# Mutating a minibinder against a bacterial DUF6795 protein

A strand tyrosine, with arginines nearby, marked the site on this bacterial DUF6795 domain-containing protein. The binder was a helical minibinder of 65 residues.

Target sequence: MFSWLKKYDVHLSPAIHGMVTQDGKPVAGAEVWRELTYDTDFIDKALTGADGSFAFPPKQIRSRKPGGLAEMRTRQVVSVRYNDKQYLLWYLTTSSIQPQQAIVQKLSALHCDLNNEELEQVFPNIEKPDFPHSTFSICRWNDEPLTQRSE

Starting binder: SRRARLRRIFRRNPAVRKEFRDLYRKYGDAFLEAMLDFLDTLVDDDDAWRKMLRFMDKMERKFGQ

This is the structural model for those sequences.
Amino acid sequence: MFSWLKKYDVHLSPAIHGMVTQDGKPVAGAEVWRELTYDTDFIDKALTGADGSFAFPPKQIRSRKPGGLAEMRTRQVVSVRYNDKQYLLWYLTTSSIQPQQAIVQKLSALHCDLNNEELEQVFPNIEKPDFPHSTFSICRWNDEPLTQRSE
Amino acid sequence: SRRARLRRIFRRNPAVRKEFRDLYRKYGDAFLEAMLDFLDTLVDDDDAWRKMLRFMDKMERKFGQ
């Protein structure tokens, strides 16, 4: 088969669920952006609810790019705007076009206090254990992180 | 200076700094000069980091040919 003719299902993002707080109090009505980049940009927005919650559906596209000569990656960015300031909830890049279990799990439960420092957070890659994932985020998870770095 | 401004943006935005560092490692001073020229057109507002990411995407496509 000529690979340049084939279309692939490219997983750009799992479903995302999260909560935005400040000093532990829900932040309602804040604008959350999800920006997914794979060749082009795919942007959608949500507002936090009264409990600070937000969500995005899964996103998948059909593309011939995986069969091409150029190496491709997906960048996932989730940010929130509140009081004229933006906060990074998730920043990750991957060369995989398939869902990855640790990423699906992390994105299912973002807990993001606006007073937290943005840190590079390293976590296990279930599919490729020798190549850990990392994200830049103000969010924190209950499970034990491998390493956090501040800049 | 333009370099001082760039460094300030990186301190505020570690993810943007990492993206720049990875591309600078690949493409060197030509990429840095393109970024500095871009900064001359960039309004320093709350969207600056996003605009820098978009510019770096454009430059990656250009330099990766």

Every structure was predicted and every binding outcome inferred from those predictions, with nothing measured.

At the start, binder helix 2 lay against that tyrosine, Y91, and target F136, while helix 4 crossed strands bearing target E35, D41, R75 and Q86. A script chose the binder mutations, and each mutant was compared with the parent sequence, the best design up to that point.

## 1. R3I, K18H, A34E

Binder K18 rested against target F136, while R3 and A34 had no lasting contact. With these mutations, the binder was expected to bind far less tightly. The model could not place it reliably, leaving no contacts to explain the loss.

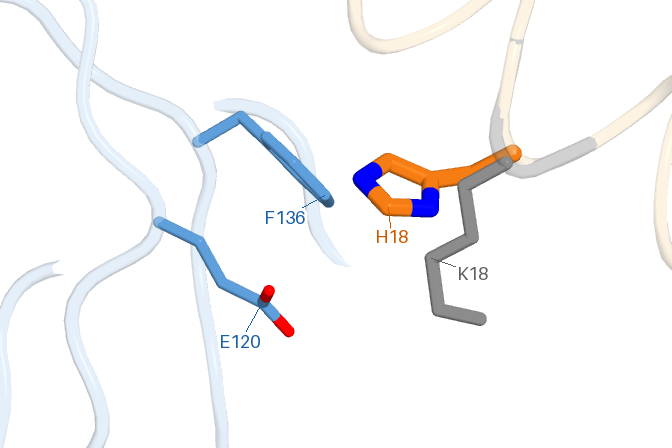
K18H near target E120 and F136, with the mutant laid onto the earlier pose, the old side chain gray, the new one orange and target residues blue. Only one of the repeated predictions is pictured each time, with dashes for its possible hydrogen bonds; the text follows the consensus of the predictions, so the two can differ.

## 2. R17V, R50P, R54M

Binder R17 touched target E151. R50 lay against target W33, paired with E35 and hydrogen-bonded to S79 and Q86, while R54 formed salt bridges with target E35 and D41. In the model, the mutant appeared to bind much less tightly, and its position was uncertain. Proline may have disrupted helix 4, and both arginines facing target E35 were gone.

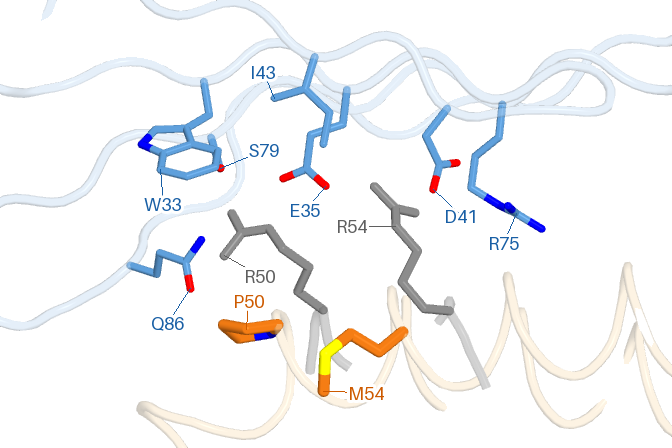
R50P and R54M with target W33, E35, D41 and Q86.

## 3. D47Q, R54H, D57E

Binder D47 engaged target R81 and Q86, R54 paired with target E35 and D41, and D57 with target R75. Benchmarked against the parent sequence, the mutant ranked far lower for predicted binding. Q47 moved to target D84, H54 hydrogen-bonded to target E35, and E57 kept the R75 pairing. Losing the salt bridges at 47 and 54 plausibly outweighed the new contacts.

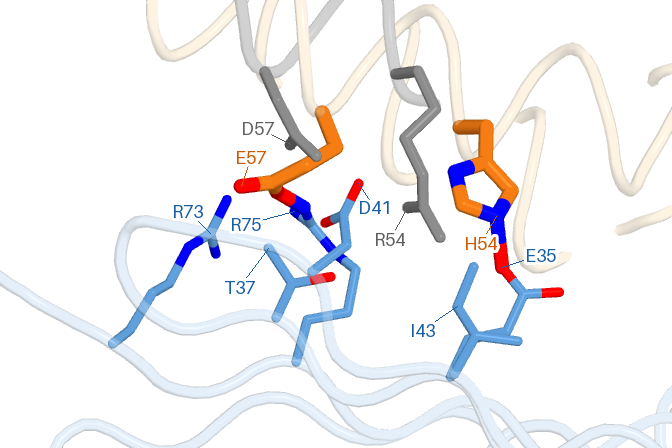
D57E and R54H with target E35, T37, D41 and R75.

## 4. R17Q

Binder R17, on helix 2, leaned against target E151, the last residue of the chain. Once R17Q was in the sequence, predicted affinity was higher. Q17 made no persistent contact, so the E151 contact seemed dispensable, but the gain itself went unexplained. R17Q was carried forward.

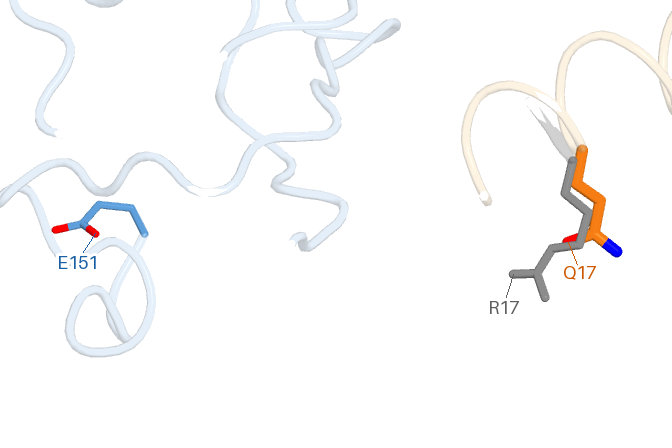
R17Q beside target E151.

## 5. K18L, E19Q, D47Q

Binder K18 touched target F136, and D47 engaged target R81 and Q86. E19 formed salt bridges with target R73 and R75 and a hydrogen bond with Y91. With these mutations, binding was expected to be much weaker, and no dependable complex emerged. Glutamine keeps glutamate's shape without its charge, making the loss of E19's arginine pairing one likely cause.

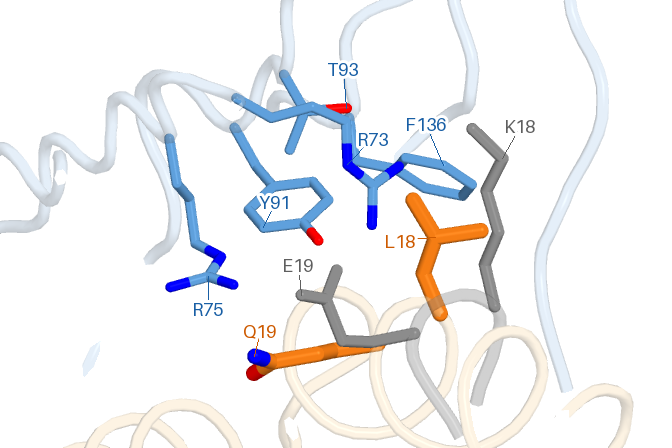
E19Q and K18L with target R73, R75, Y91 and F136.

## 6. K18H, D22Y, R50I

Binder K18 lay against target F136, and D22 had no regular partner. R50 engaged target W33, E35 and Q86 but sat near the like charge of R81. The modelled mutant appeared to bind more tightly and became the parent sequence.

The pose shifted. H18 hydrogen-bonded to target Y91 and nestled against both Y91 and F136, Y22 lay against target R73, and I50 against target Q86. Binder A15 and W49 gained hydrogen bonds to target E118 and Q86 respectively, while D46 and D47 lost their bonds to the target. Added ring contacts and relief of the repulsion from R81 may have helped, though no mutation was isolated. K18H had also been in mutant 1, so its companions evidently mattered.

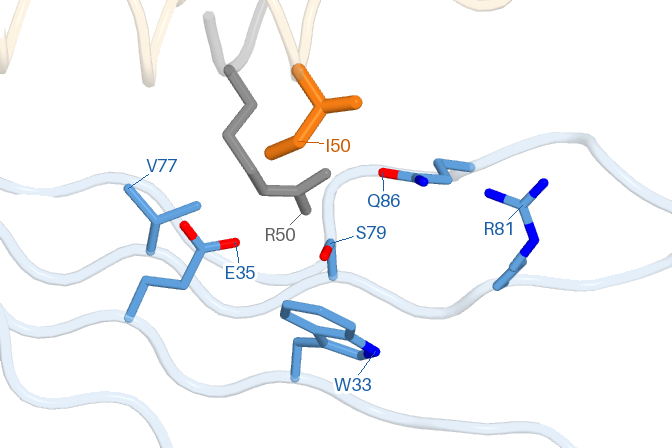
R50I with target W33, E35, R81 and Q86.

## 7. M35L

Binder M35, in helix 3, made no lasting contact with the target. Set against the parent sequence, the mutant ranked about equally for predicted binding. L35 also stayed clear, as might be expected of a conservative swap away from the interface. It was not kept.

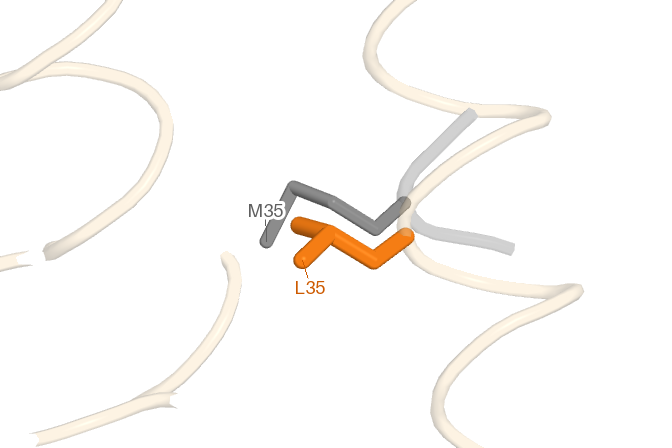
M35L, with no target residue near enough to draw.

## 8. P14A, E19Y, K26I

Binder P14 sat against target E118 and F136, E19 held target R73, R75 and Y91, and K26 had no stable partner. With these mutations in the sequence, predicted affinity was far lower, and the binder found no settled position. Tyrosine could not replace E19's salt bridges, and alanine may have fitted F136 less well than the proline ring.

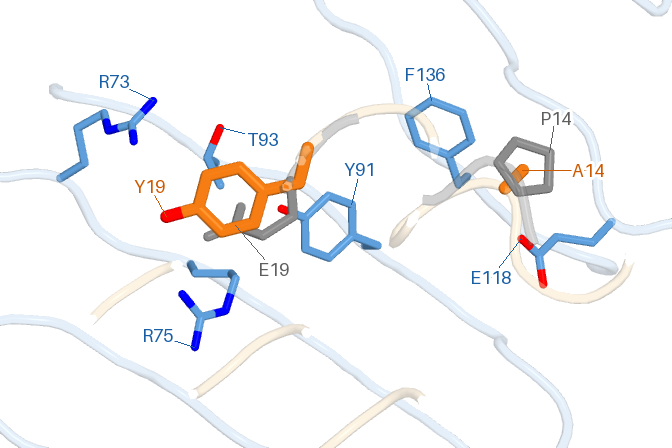
E19Y and P14A with target R73, R75, Y91, E118 and F136.

## 9. P14Y, A15D, L23Y

Binder P14 and A15 both met target F136 and E118, with A15 also against Y91, while L23 only grazed target R73. The mutant was expected to bind far less tightly, and its placement was unreliable. A bulky ring at 14 could have crowded the site, and an acid at 15 would have faced aromatic rings and the like charge of target E118.

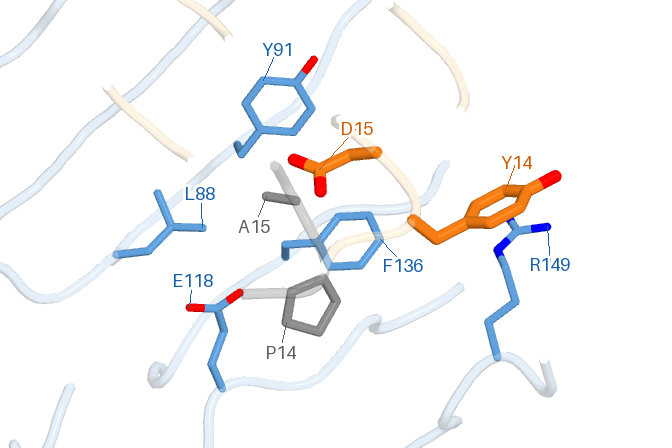
A15D and P14Y with target L88, Y91, E118 and F136.

## 10. A15Q, R54K, R61N

Binder A15 was tucked against target Y91 and F136. In this parent sequence, R54 paired with target E35 and R61 with target D41. The computed binding appeared much weaker, with no trustworthy pose. Glutamine may have been too large at 15, and asparagine removed the charge at 61. Whether lysine could serve at 54 remained open.

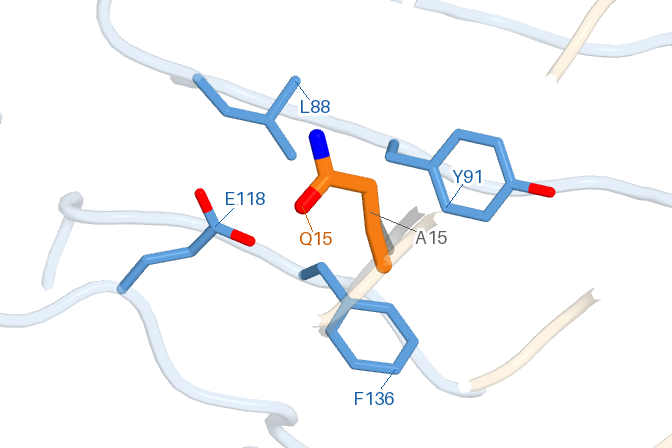
A15Q with target L88, Y91, E118 and F136.

## 11. L23A, L53I, R61L

Binder L23 brushed target R73, L53 lightly touched target V77 and Y91, and R61 paired with target D41. Compared with the parent sequence, the mutant ranked far lower for predicted binding. I53 settled against target R75 and Y91, but A23 and L61 kept no contact. The lost salt bridge was a likely cost, though the other swaps may have disturbed the binder's own packing.

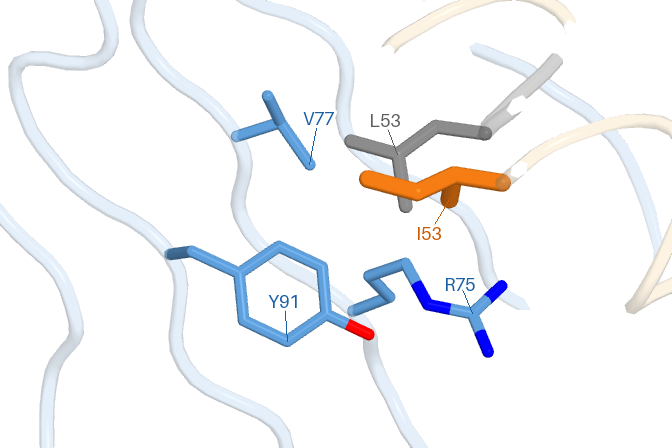
L53I with target R75, V77 and Y91.

## 12. R12M, R54I, R61Q

Binder R12 skimmed target E118, while R54 and R61 paired with target E35 and D41. Once these mutations were in, predicted affinity fell sharply. Neither I54 nor Q61 held the target, and M12 only brushed target Q86. The pose shifted, and binder P14 left target E118 and F136, suggesting that the helix 4 salt bridges had helped to position the whole binder.

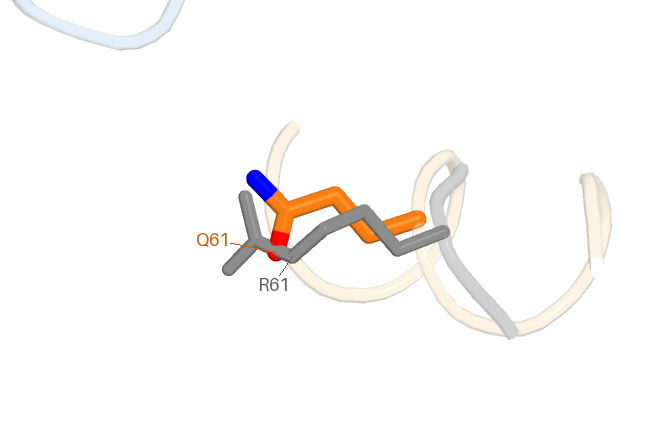
R61Q, with the old binder laid onto the new pose and no target residue near enough to draw.

## 13. D47Q, D57N, R61Y

Binder D47 grazed target D84 and Q86. D57 paired with target R75 but lay near the like charge of target D41, the partner of R61. The mutant was expected to bind much less tightly. Q47 remained peripheral, N57 hydrogen-bonded to target R75 and Y91, and Y61 lay against target T37, D39 and M72. Binder K58 took over the D41 pairing. These plentiful contacts did not explain the drop.

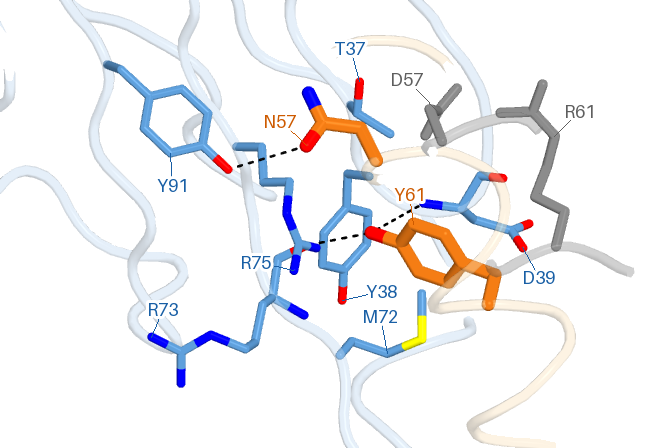
D57N and R61Y with target T37, D39, M72, R75 and Y91.

## 14. N13Y, A15H, E19M

Binder N13 lightly touched target E118, A15 sat against target Y91 and F136, and E19 held target R73, R75 and Y91. In the prediction, the mutant appeared to bind far less tightly and could not be placed with certainty. Enlarging position 15 and removing the charge at 19 could each have unseated helix 2.

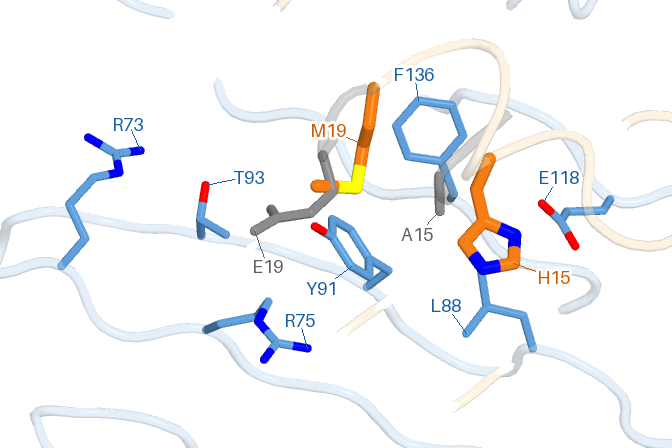
A15H and E19M with target R73, R75, Y91 and F136.

## 15. N13L, E19Q, R54K

Binder N13 lay at the edge of target E118, E19 paired with target R73 and R75, and R54 with target E35. Benchmarked against the parent sequence, this mutant ranked far lower for predicted binding. As with every earlier replacement of E19, no reliable pose remained. That pointed to a need for its charge, although E19 was never mutated alone.

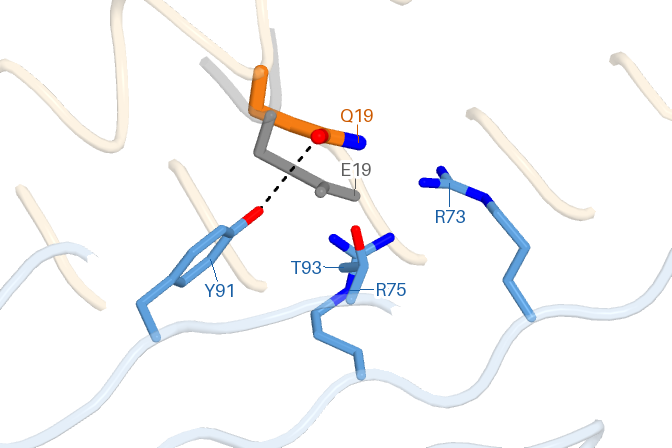
E19Q with target R73, R75, Y91 and T93.

## 16. P14K, I50R, D57N

Binder P14 rested on target E118 and F136, I50 on target Q86, and D57 paired with target R75. With these mutations in place, predicted affinity was far lower. K14 only grazed target E118, the restored R50 only grazed target W33, and N57 hydrogen-bonded to target D41 and R75. Binder A15 and W49 lost their hydrogen bonds to target E118 and Q86, so the changes at 14 and 50 may have loosened both helices.

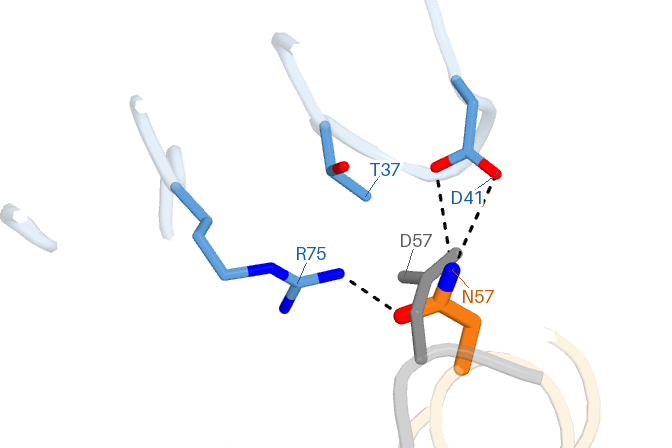
D57N with target T37, D41 and R75.

## 17. A15V

Binder A15 met target Y91 and F136, and its backbone hydrogen-bonded to target E118. With A15V, the binder was expected to bind less tightly. V15 kept those contacts and added packing with target L88 and E118. The spot probably had little room beyond a methyl group, which would also fit the losses in mutants carrying aspartate, glutamine or histidine there.

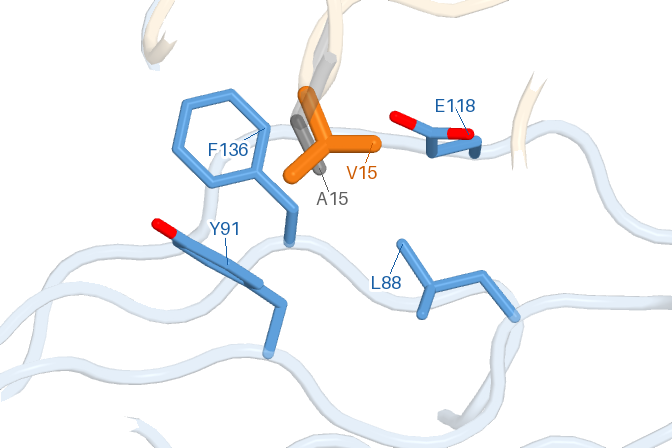
A15V with target L88, Y91, E118 and F136.

## 18. D46G, D47S, D57N

In the loop before helix 4, binder D46 had no lasting partner and D47 brushed target D84 and Q86. D57 paired with target R75 while sitting near target D41. The modelled mutant appeared to bind more tightly, and all three mutations were kept.

G46 formed a backbone-to-backbone hydrogen bond with target Q86, S47 stayed in light contact, and binder W49 gained target S79. N57 hydrogen-bonded to target T37 and R75. Glycine may have let the loop approach the strand, while the neutral amide avoided repulsion from target D41. D57N had also been in mutants 13 and 16, so it could not be credited alone.

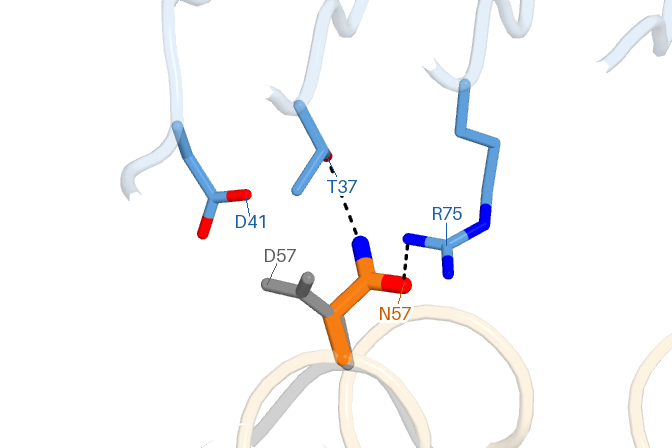
D57N with target T37, D41 and R75.

## What the target wanted from a binder

Mutant 18 was the best design overall, carrying R17Q, K18H, D22Y, D46G, D47S, R50I and D57N. Its predicted binding ranked far above that of the starting design, and its interface was modelled with confidence.

Final binder: SRRARLRRIFRRNPAVQHEFRYLYRKYGDAFLEAMLDFLDTLVDDGSAWIKMLRFMNKMERKFGQ

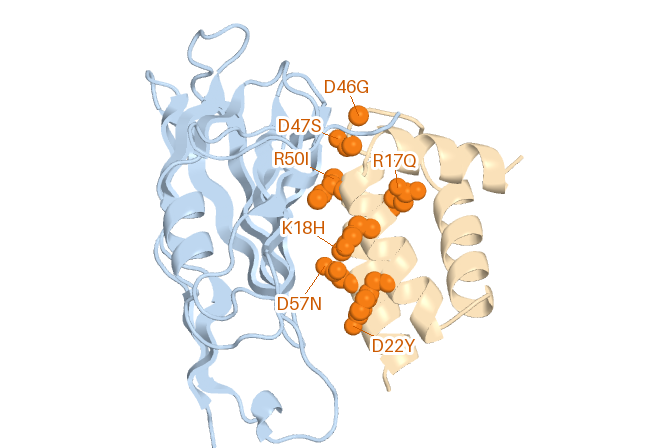
The final complex, with the target pale blue, the binder pale orange and side chains that differ from the start as orange spheres.

On helix 2, the predictions favored compact binder residues, P14 and A15, against target F136, and the acidic E19 reaching target R73, R75 and Y91. They also favored a group of changes that put H18 against target Y91 and F136 and Y22 against target R73. Position 17 did better with glutamine than arginine and needed no contact.

Along helix 4, the favored charges mirrored the target's: binder R54 faced target E35, R61 faced D41, and E60 faced R73 and R75. Neutral N57 sat between opposite target charges. Around target Q86, the best model used the flexible G46, the large aromatic W49 and the hydrophobic I50. Most of these preferences came from combined mutations, and W49 and E60 were never varied.

The predictions argued against enlarging A15, and against combinations that replaced P14, removed the charge of E19, or gave up R54 or R61. Extra contacts alone were no guide to better predicted binding.